Antibody Fv variants against ribosomal protein eL20

The target is large ribosomal subunit protein eL20 from Candidatus Nanopusillus sp.

Target sequence: MDKKVFRIKGVIVKRKLLRPKIKKEGLPTYRRVVITFERELVAVNEKDALEKIYSLYGGIHRVKRFQIKIKEIKEVPIEEVKDLQLKKFLLAIQNGEI

Starting Fv, numbered sequentially along each chain: VH: QVQLVQSGAEVKKPGSSVKVSCKASGGSISELLISWVRQAPGQGLEWMGWIFRPFIIDNYAQKFQGRVIITADESSNTAYMELNSLKSEDTAVYYCAKLKDKDEGDKNPYAFSGLAIWGQGTMVTVSS VL: DIVLTQTPLSLPVSLGDQASISCRSSQSLVSKSGKNRLHWYLQKPGQSPKLLIYKASNRFSGVPDRFSGSGSGTDFTLKISRVEAEDLGVYFCSQNILGGIITFGAGTKLELK

All structures are computed, so every effect on binding is a prediction rather than a measurement.

The first candidate, heavy-chain P109T with light-chain S31T, is predicted to weaken binding. In CDR-H3, threonine gives up proline's contact with target K88. In CDR-L1, T31 loses serine's hydrogen bond to target E97, and neighbouring K32 and S33 lose theirs to target N95 and E97. The added methyl may unsettle this loop, though either mutation could be responsible.

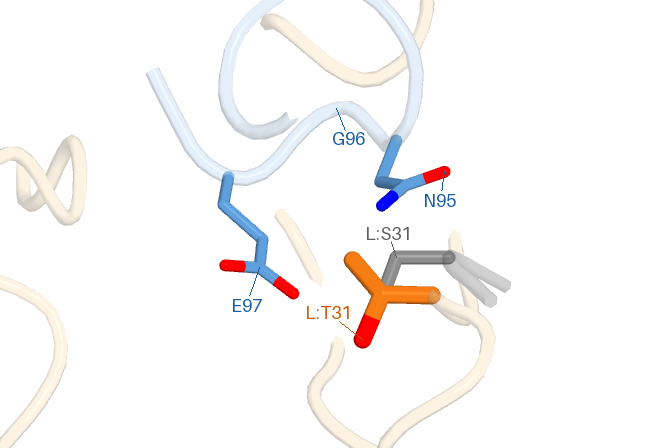
Light-chain S31T near target N95, G96 and E97, with the old side chain gray, the new one orange and target residues blue. Here and below, any dashes link polar atoms that lie close in one sampled model; the text follows the consensus of the predictions, so the two can differ.

Heavy-chain Y110T with light-chain I97S is also expected to weaken binding. Y110 in CDR-H3 hydrogen-bonds to target Q85 and lies against K88 and F89, while I97 in CDR-L3 meets target G96. Both replacements remove nonpolar surface, a plausible cost, but the complex cannot be modelled reliably.

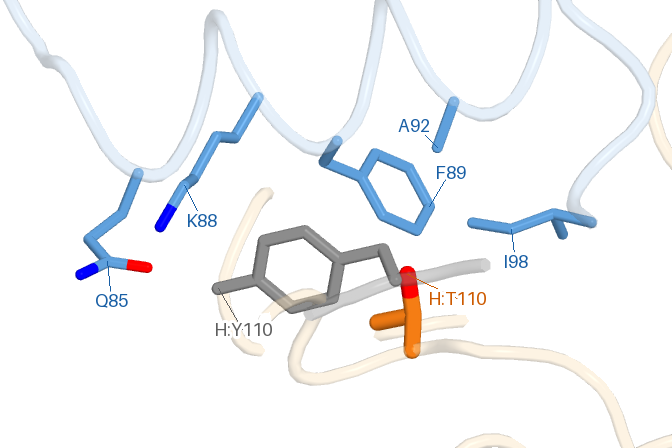
Heavy-chain Y110T with target Q85, K88 and F89.

Heavy-chain D58S leaves predicted binding essentially unchanged, and the parent is kept. This CDR-H2 position loses its salt bridge to target K3 but retains the backbone hydrogen bond, suggesting that the charge pair contributes little.

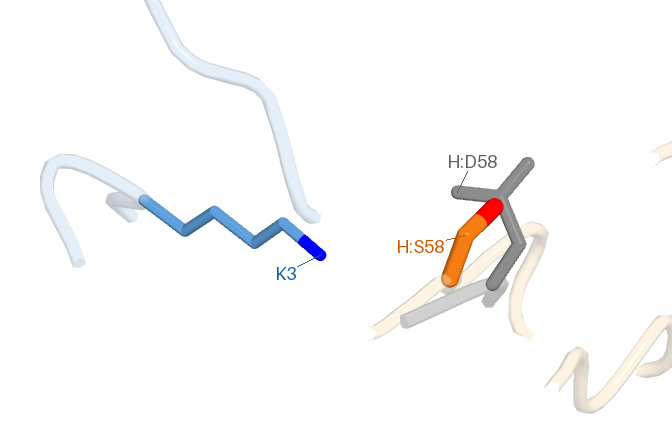
Heavy-chain D58S beside target K3.

Combining heavy-chain I57G with light-chain S31E, I97L and G100M weakens predicted binding. Glycine removes the CDR-H2 side chain that covers target V42 and F89, and glutamate puts a like charge where S31 bonded to target E97. Either could hurt, but the binding mode is too uncertain to assign a cause.

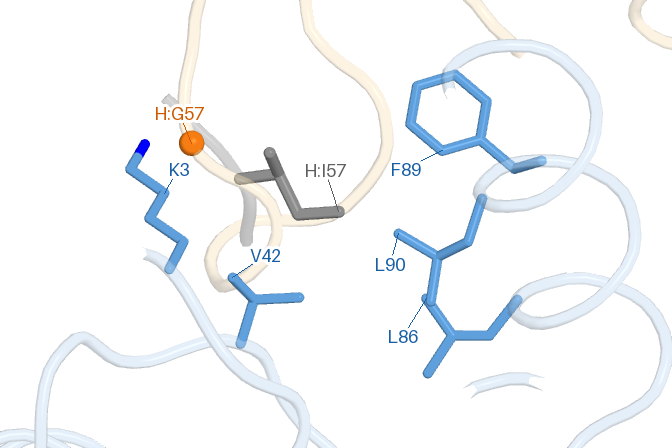
Heavy-chain I57G with target V42, F89 and L90.

Weaker binding is predicted for heavy-chain I56W with light-chain G100M. In the parent, I56 of CDR-H2 only grazes target R39, K52 and L56, as G100 of CDR-L3 does target I93 and I98. The larger side chains may not fit, though no dependable model shows this.

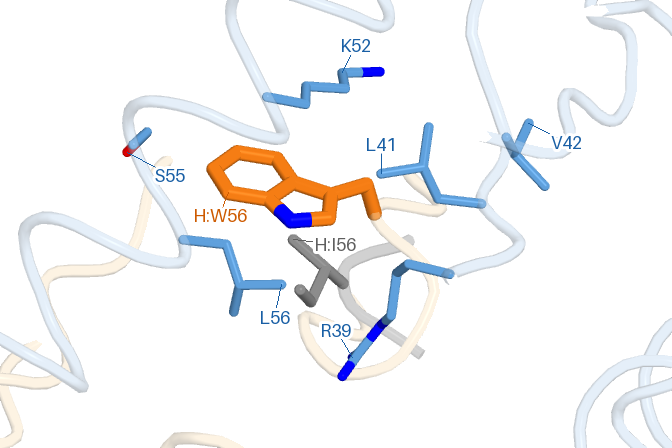
Heavy-chain I56W near target R39, K52 and L56.

Heavy-chain N108G and Y110R, together with light-chain N96D and G99P, are predicted to weaken binding greatly. The parent's N108 and N96 hydrogen-bond to the target backbone at K88 and I98, respectively. Glycine and aspartate lack their donor amide, and arginine replaces an aromatic ring with a positive charge near target K88. The new arrangement is unresolved, so these remain possible causes.

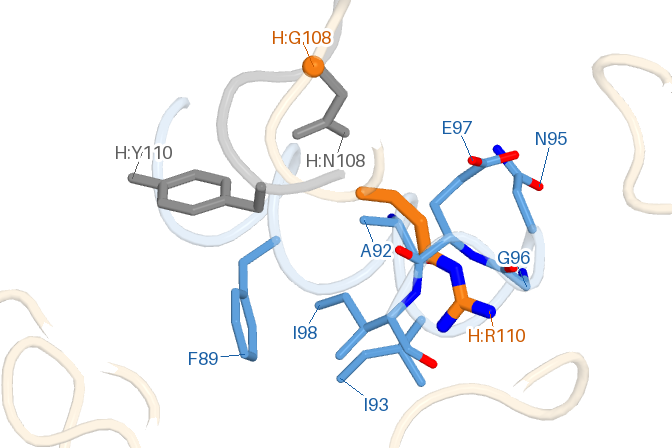
Heavy-chain Y110R and N108G, laid onto the parent's pose, with target F89, A92 and I98.

With heavy-chain N59D, predicted binding stays about level and the parent stands. Aspartate at this CDR-H2 position makes fuller contact with target K3 than asparagine does, but forms no salt bridge.

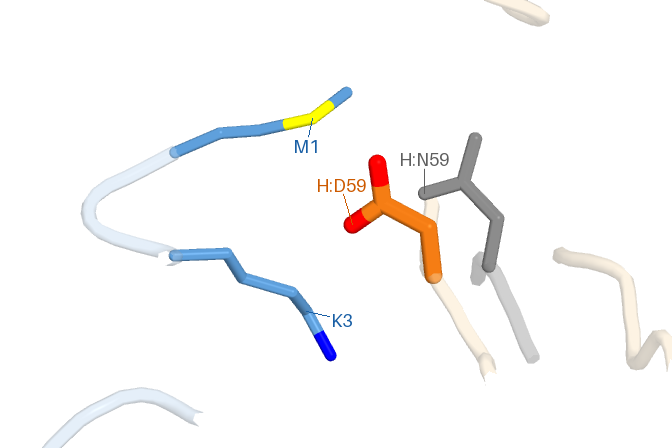
Heavy-chain N59D near target M1 and K3.

Pairing heavy-chain N59K with Y110M is predicted to weaken binding. Lysine brings a like charge near target K3, and methionine has neither the ring nor the hydroxyl that tyrosine presents to target Q85, K88 and F89. The docking is uncertain, and the two effects cannot be separated.

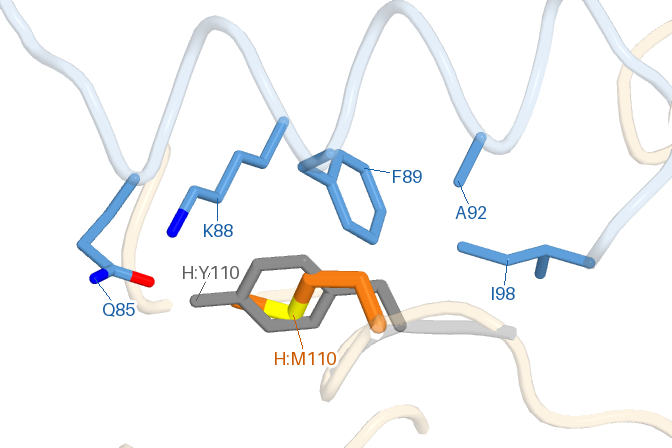
Heavy-chain Y110M with target Q85, K88 and F89.

Heavy-chain F112R with light-chain L98N is predicted to strengthen binding greatly, and this candidate becomes the parent. In CDR-H3, R112 keeps the backbone hydrogen bond to target E97 but leaves target I98, which heavy-chain L33 now touches. Light-chain position 98, in CDR-L3, has no persistent contact before or after, and light-chain S31 and S33 lose their bonds to E97. A positive charge may suit this acidic region, but the contacts do not explain the gain or show which mutation provides it.

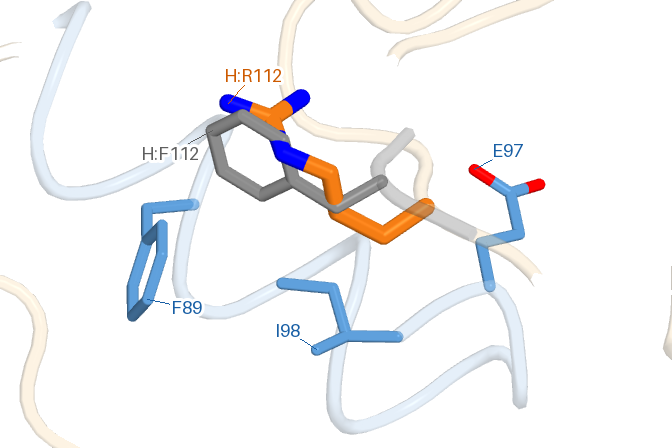
Heavy-chain F112R with target F89, E97 and I98.

Heavy-chain D58F and R112K with light-chain R37K and N96K weaken predicted binding. F58 loses the salt bridge to target K3, although that loss was tolerated with serine. In CDR-L1, K37 bonds to the target backbone at E97 but, unlike arginine, not at G96. Heavy-chain D106 also comes close to the like-charged E97. These changes may outweigh the new contacts that K112 and K96 make with target I98.

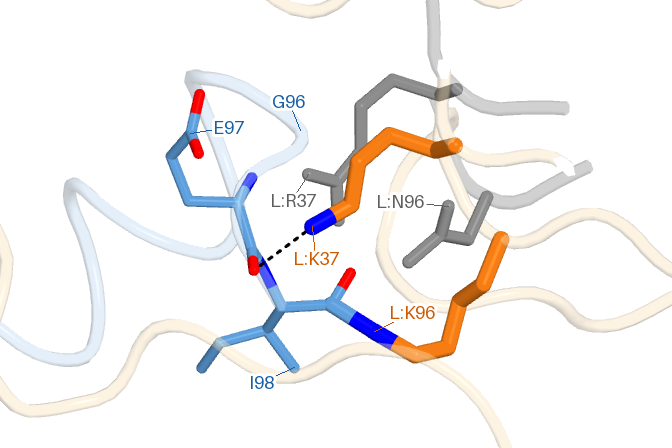
Light-chain R37K and N96K with target G96, E97 and I98.

A large loss in binding is predicted for heavy-chain F52W with R112Y. W52 in CDR-H2 still meets target F89, but nearby heavy-chain F55 leaves F89 and contacts target D83. Y112 touches target I98 yet lacks the backbone bond to E97, and heavy-chain N108 loses its bond to target K88. The bulky rings may displace both loops.

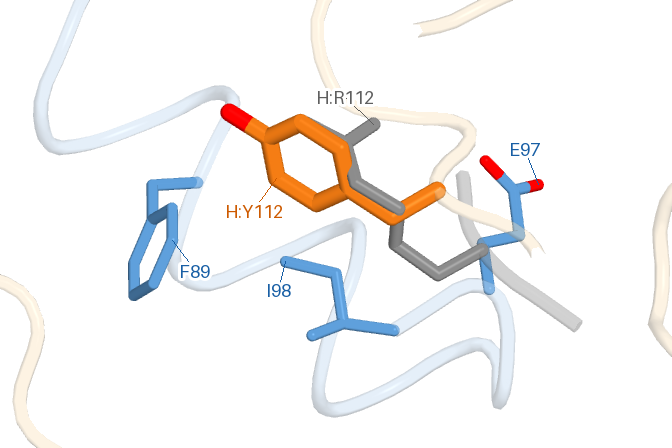
Heavy-chain R112Y with target F89, E97 and I98.

Heavy-chain P54F is predicted to strengthen binding and is carried forward. Proline at this CDR-H2 position has no stable contact, and phenylalanine only brushes target R39, while heavy-chain R112 gains contact with target I98. So little direct contact suggests an indirect effect, perhaps from freeing the loop of proline's backbone constraint.

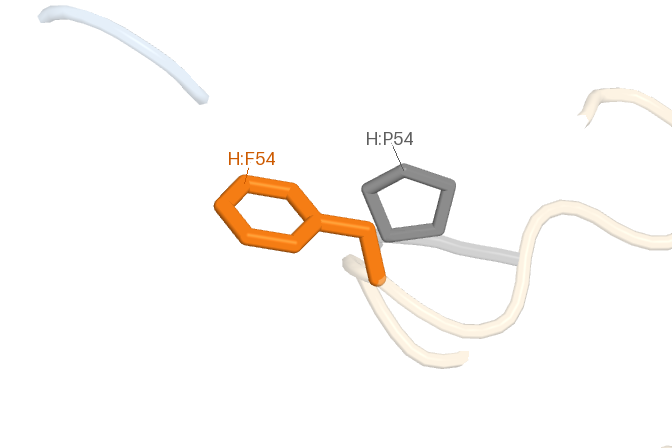
Heavy-chain P54F, with no target residue near enough to be drawn.

Heavy-chain I56L makes no appreciable difference to predicted binding and is not retained. In the current parent, I56 rests against target K52 and L56 and bonds to K52 through its backbone. Leucine keeps only the bond, so the side-chain packing appears dispensable.

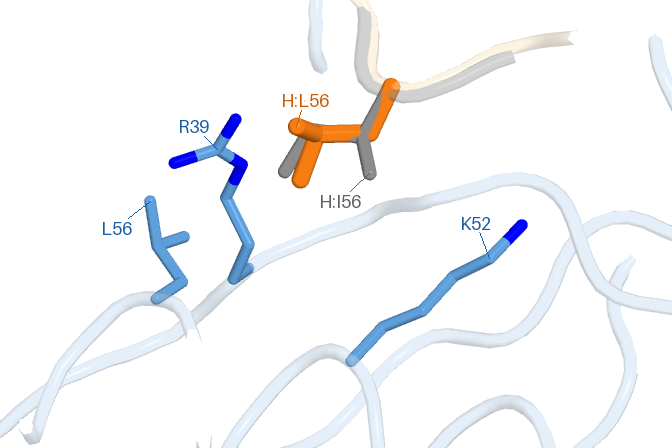
Heavy-chain I56L with target R39, K52 and L56.

Heavy-chain I56L and D58N with light-chain S33N and R37E likewise leave predicted binding about the same, and the parent stays. Both heavy-chain positions keep their backbone bonds while losing side-chain interactions. E37 gives up arginine's bonds to the target backbone at G96 and E97. New hydrogen bonds from light-chain N33 to target E97 and light-chain N96 to target I98 may compensate.

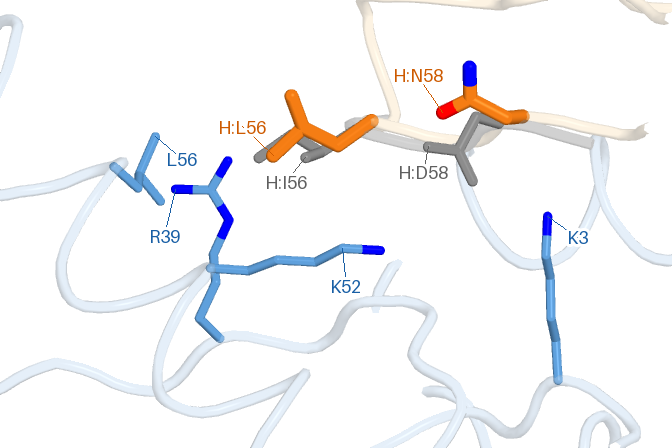
Heavy-chain I56L and D58N with target K3, K52 and L56.

For light-chain R37Q with G99S, binding is predicted to hold steady, and the parent is again kept. The shorter glutamine loses the bonds to target G96 and E97, while light-chain S33 regains one to E97. In CDR-L3, S99 remains at the fringe of target I93, much like glycine.

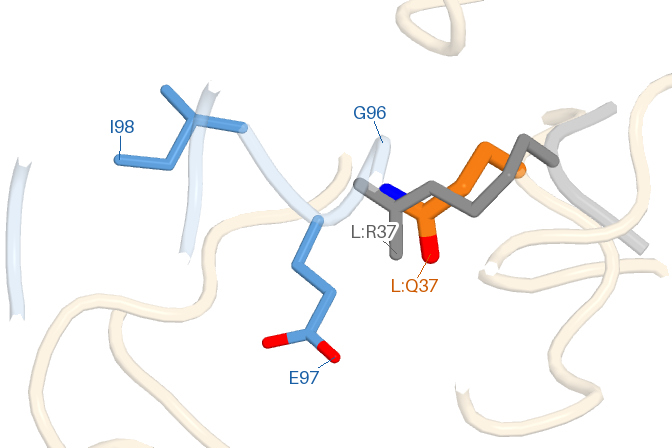
Light-chain R37Q near target G96, E97 and I98.

Heavy-chain L33F with Y110D is predicted to weaken binding sharply. F33 in CDR-H1 retains leucine's contacts with target F89 and I98, but D110 abandons target Q85, K88 and F89 for A92 and I98. Heavy-chain W50 loses F89, and heavy-chain N108 and R112 lose their hydrogen bonds. A small charged residue probably suits this largely nonpolar surface poorly, although F33 may also crowd it.

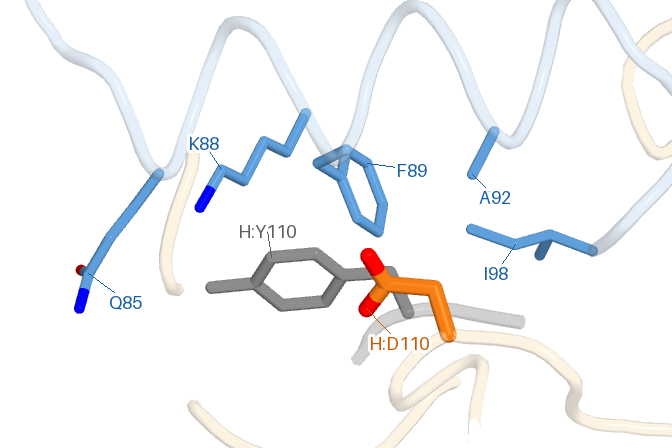
Heavy-chain Y110D with target Q85, K88, F89, A92 and I98.

Heavy-chain I57M with light-chain R37Q, G99S and I101R strengthens predicted binding, and all four mutations are kept. The longer, flexible methionine retains target V42 and F89 and also reaches L90. Q37 again loses arginine's bonds, while light-chain S33 bonds to target E97 and light-chain G100 gains a backbone bond to target I98. Position 101 in CDR-L3 has no lasting contact as either residue. Because R37Q and G99S were neutral as a pair, the gain may come from I57M, I101R or the combination.

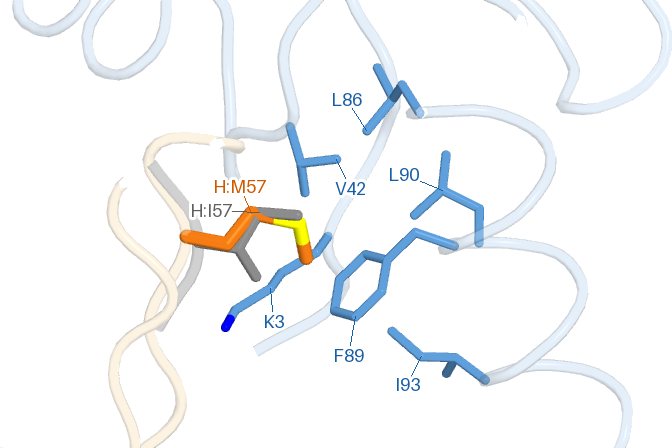
Heavy-chain I57M with target V42, F89 and L90.

This candidate is the best overall, with a confidently modelled interface and much stronger predicted binding than the start. It carries heavy-chain P54F, I57M and F112R and light-chain R37Q, L98N, G99S and I101R.

Final sequence: VH: QVQLVQSGAEVKKPGSSVKVSCKASGGSISELLISWVRQAPGQGLEWMGWIFRFFIMDNYAQKFQGRVIITADESSNTAYMELNSLKSEDTAVYYCAKLKDKDEGDKNPYARSGLAIWGQGTMVTVSS VL: DIVLTQTPLSLPVSLGDQASISCRSSQSLVSKSGKNQLHWYLQKPGQSPKLLIYKASNRFSGVPDRFSGSGSGTDFTLKISRVEAEDLGVYFCSQNINSGRITFGAGTKLELK

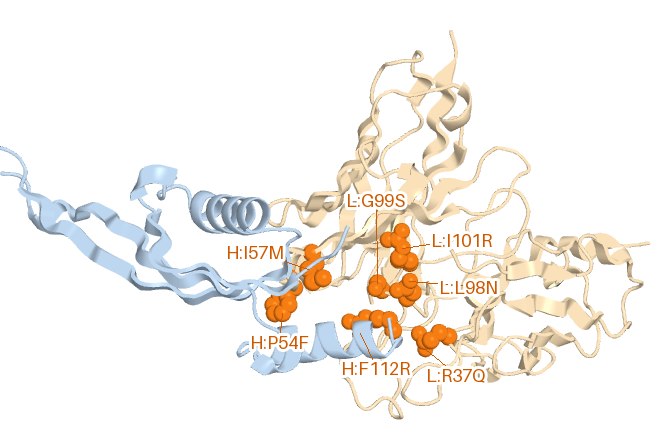
The final complex, with the target pale blue, the binder pale orange and side chains that differ from the start as orange spheres.

The predictions favor a nonpolar cradle around the target's helical F89, built from heavy-chain L33, W50, F52, F55, M57 and Y110. Position 57 appears to suit a long hydrophobic side chain that spans target V42 and L90, and position 54 does better with phenylalanine than proline. Tyrosine at 110 supplies both packing and a hydrogen bond to target Q85, with heavy-chain N108 and P109 holding target K88. Every candidate that replaces Y110 has weaker predicted binding, though each carries other mutations.

Along the target's N95 to I98 loop, the favored design relies on backbone hydrogen bonds from heavy-chain R112 and light-chain K32 and G100, and on a small polar side chain at light-chain S33. The salt bridge to target K3, the packing of heavy-chain I56 and the bonds of light-chain R37 appear optional. With the caveat that these changes come only in combinations, the predictions argue against stripping nonpolar surface from heavy-chain 57 or 110, enlarging heavy-chain 33 or 52, and replacing light-chain S31 or G100 with bulkier residues.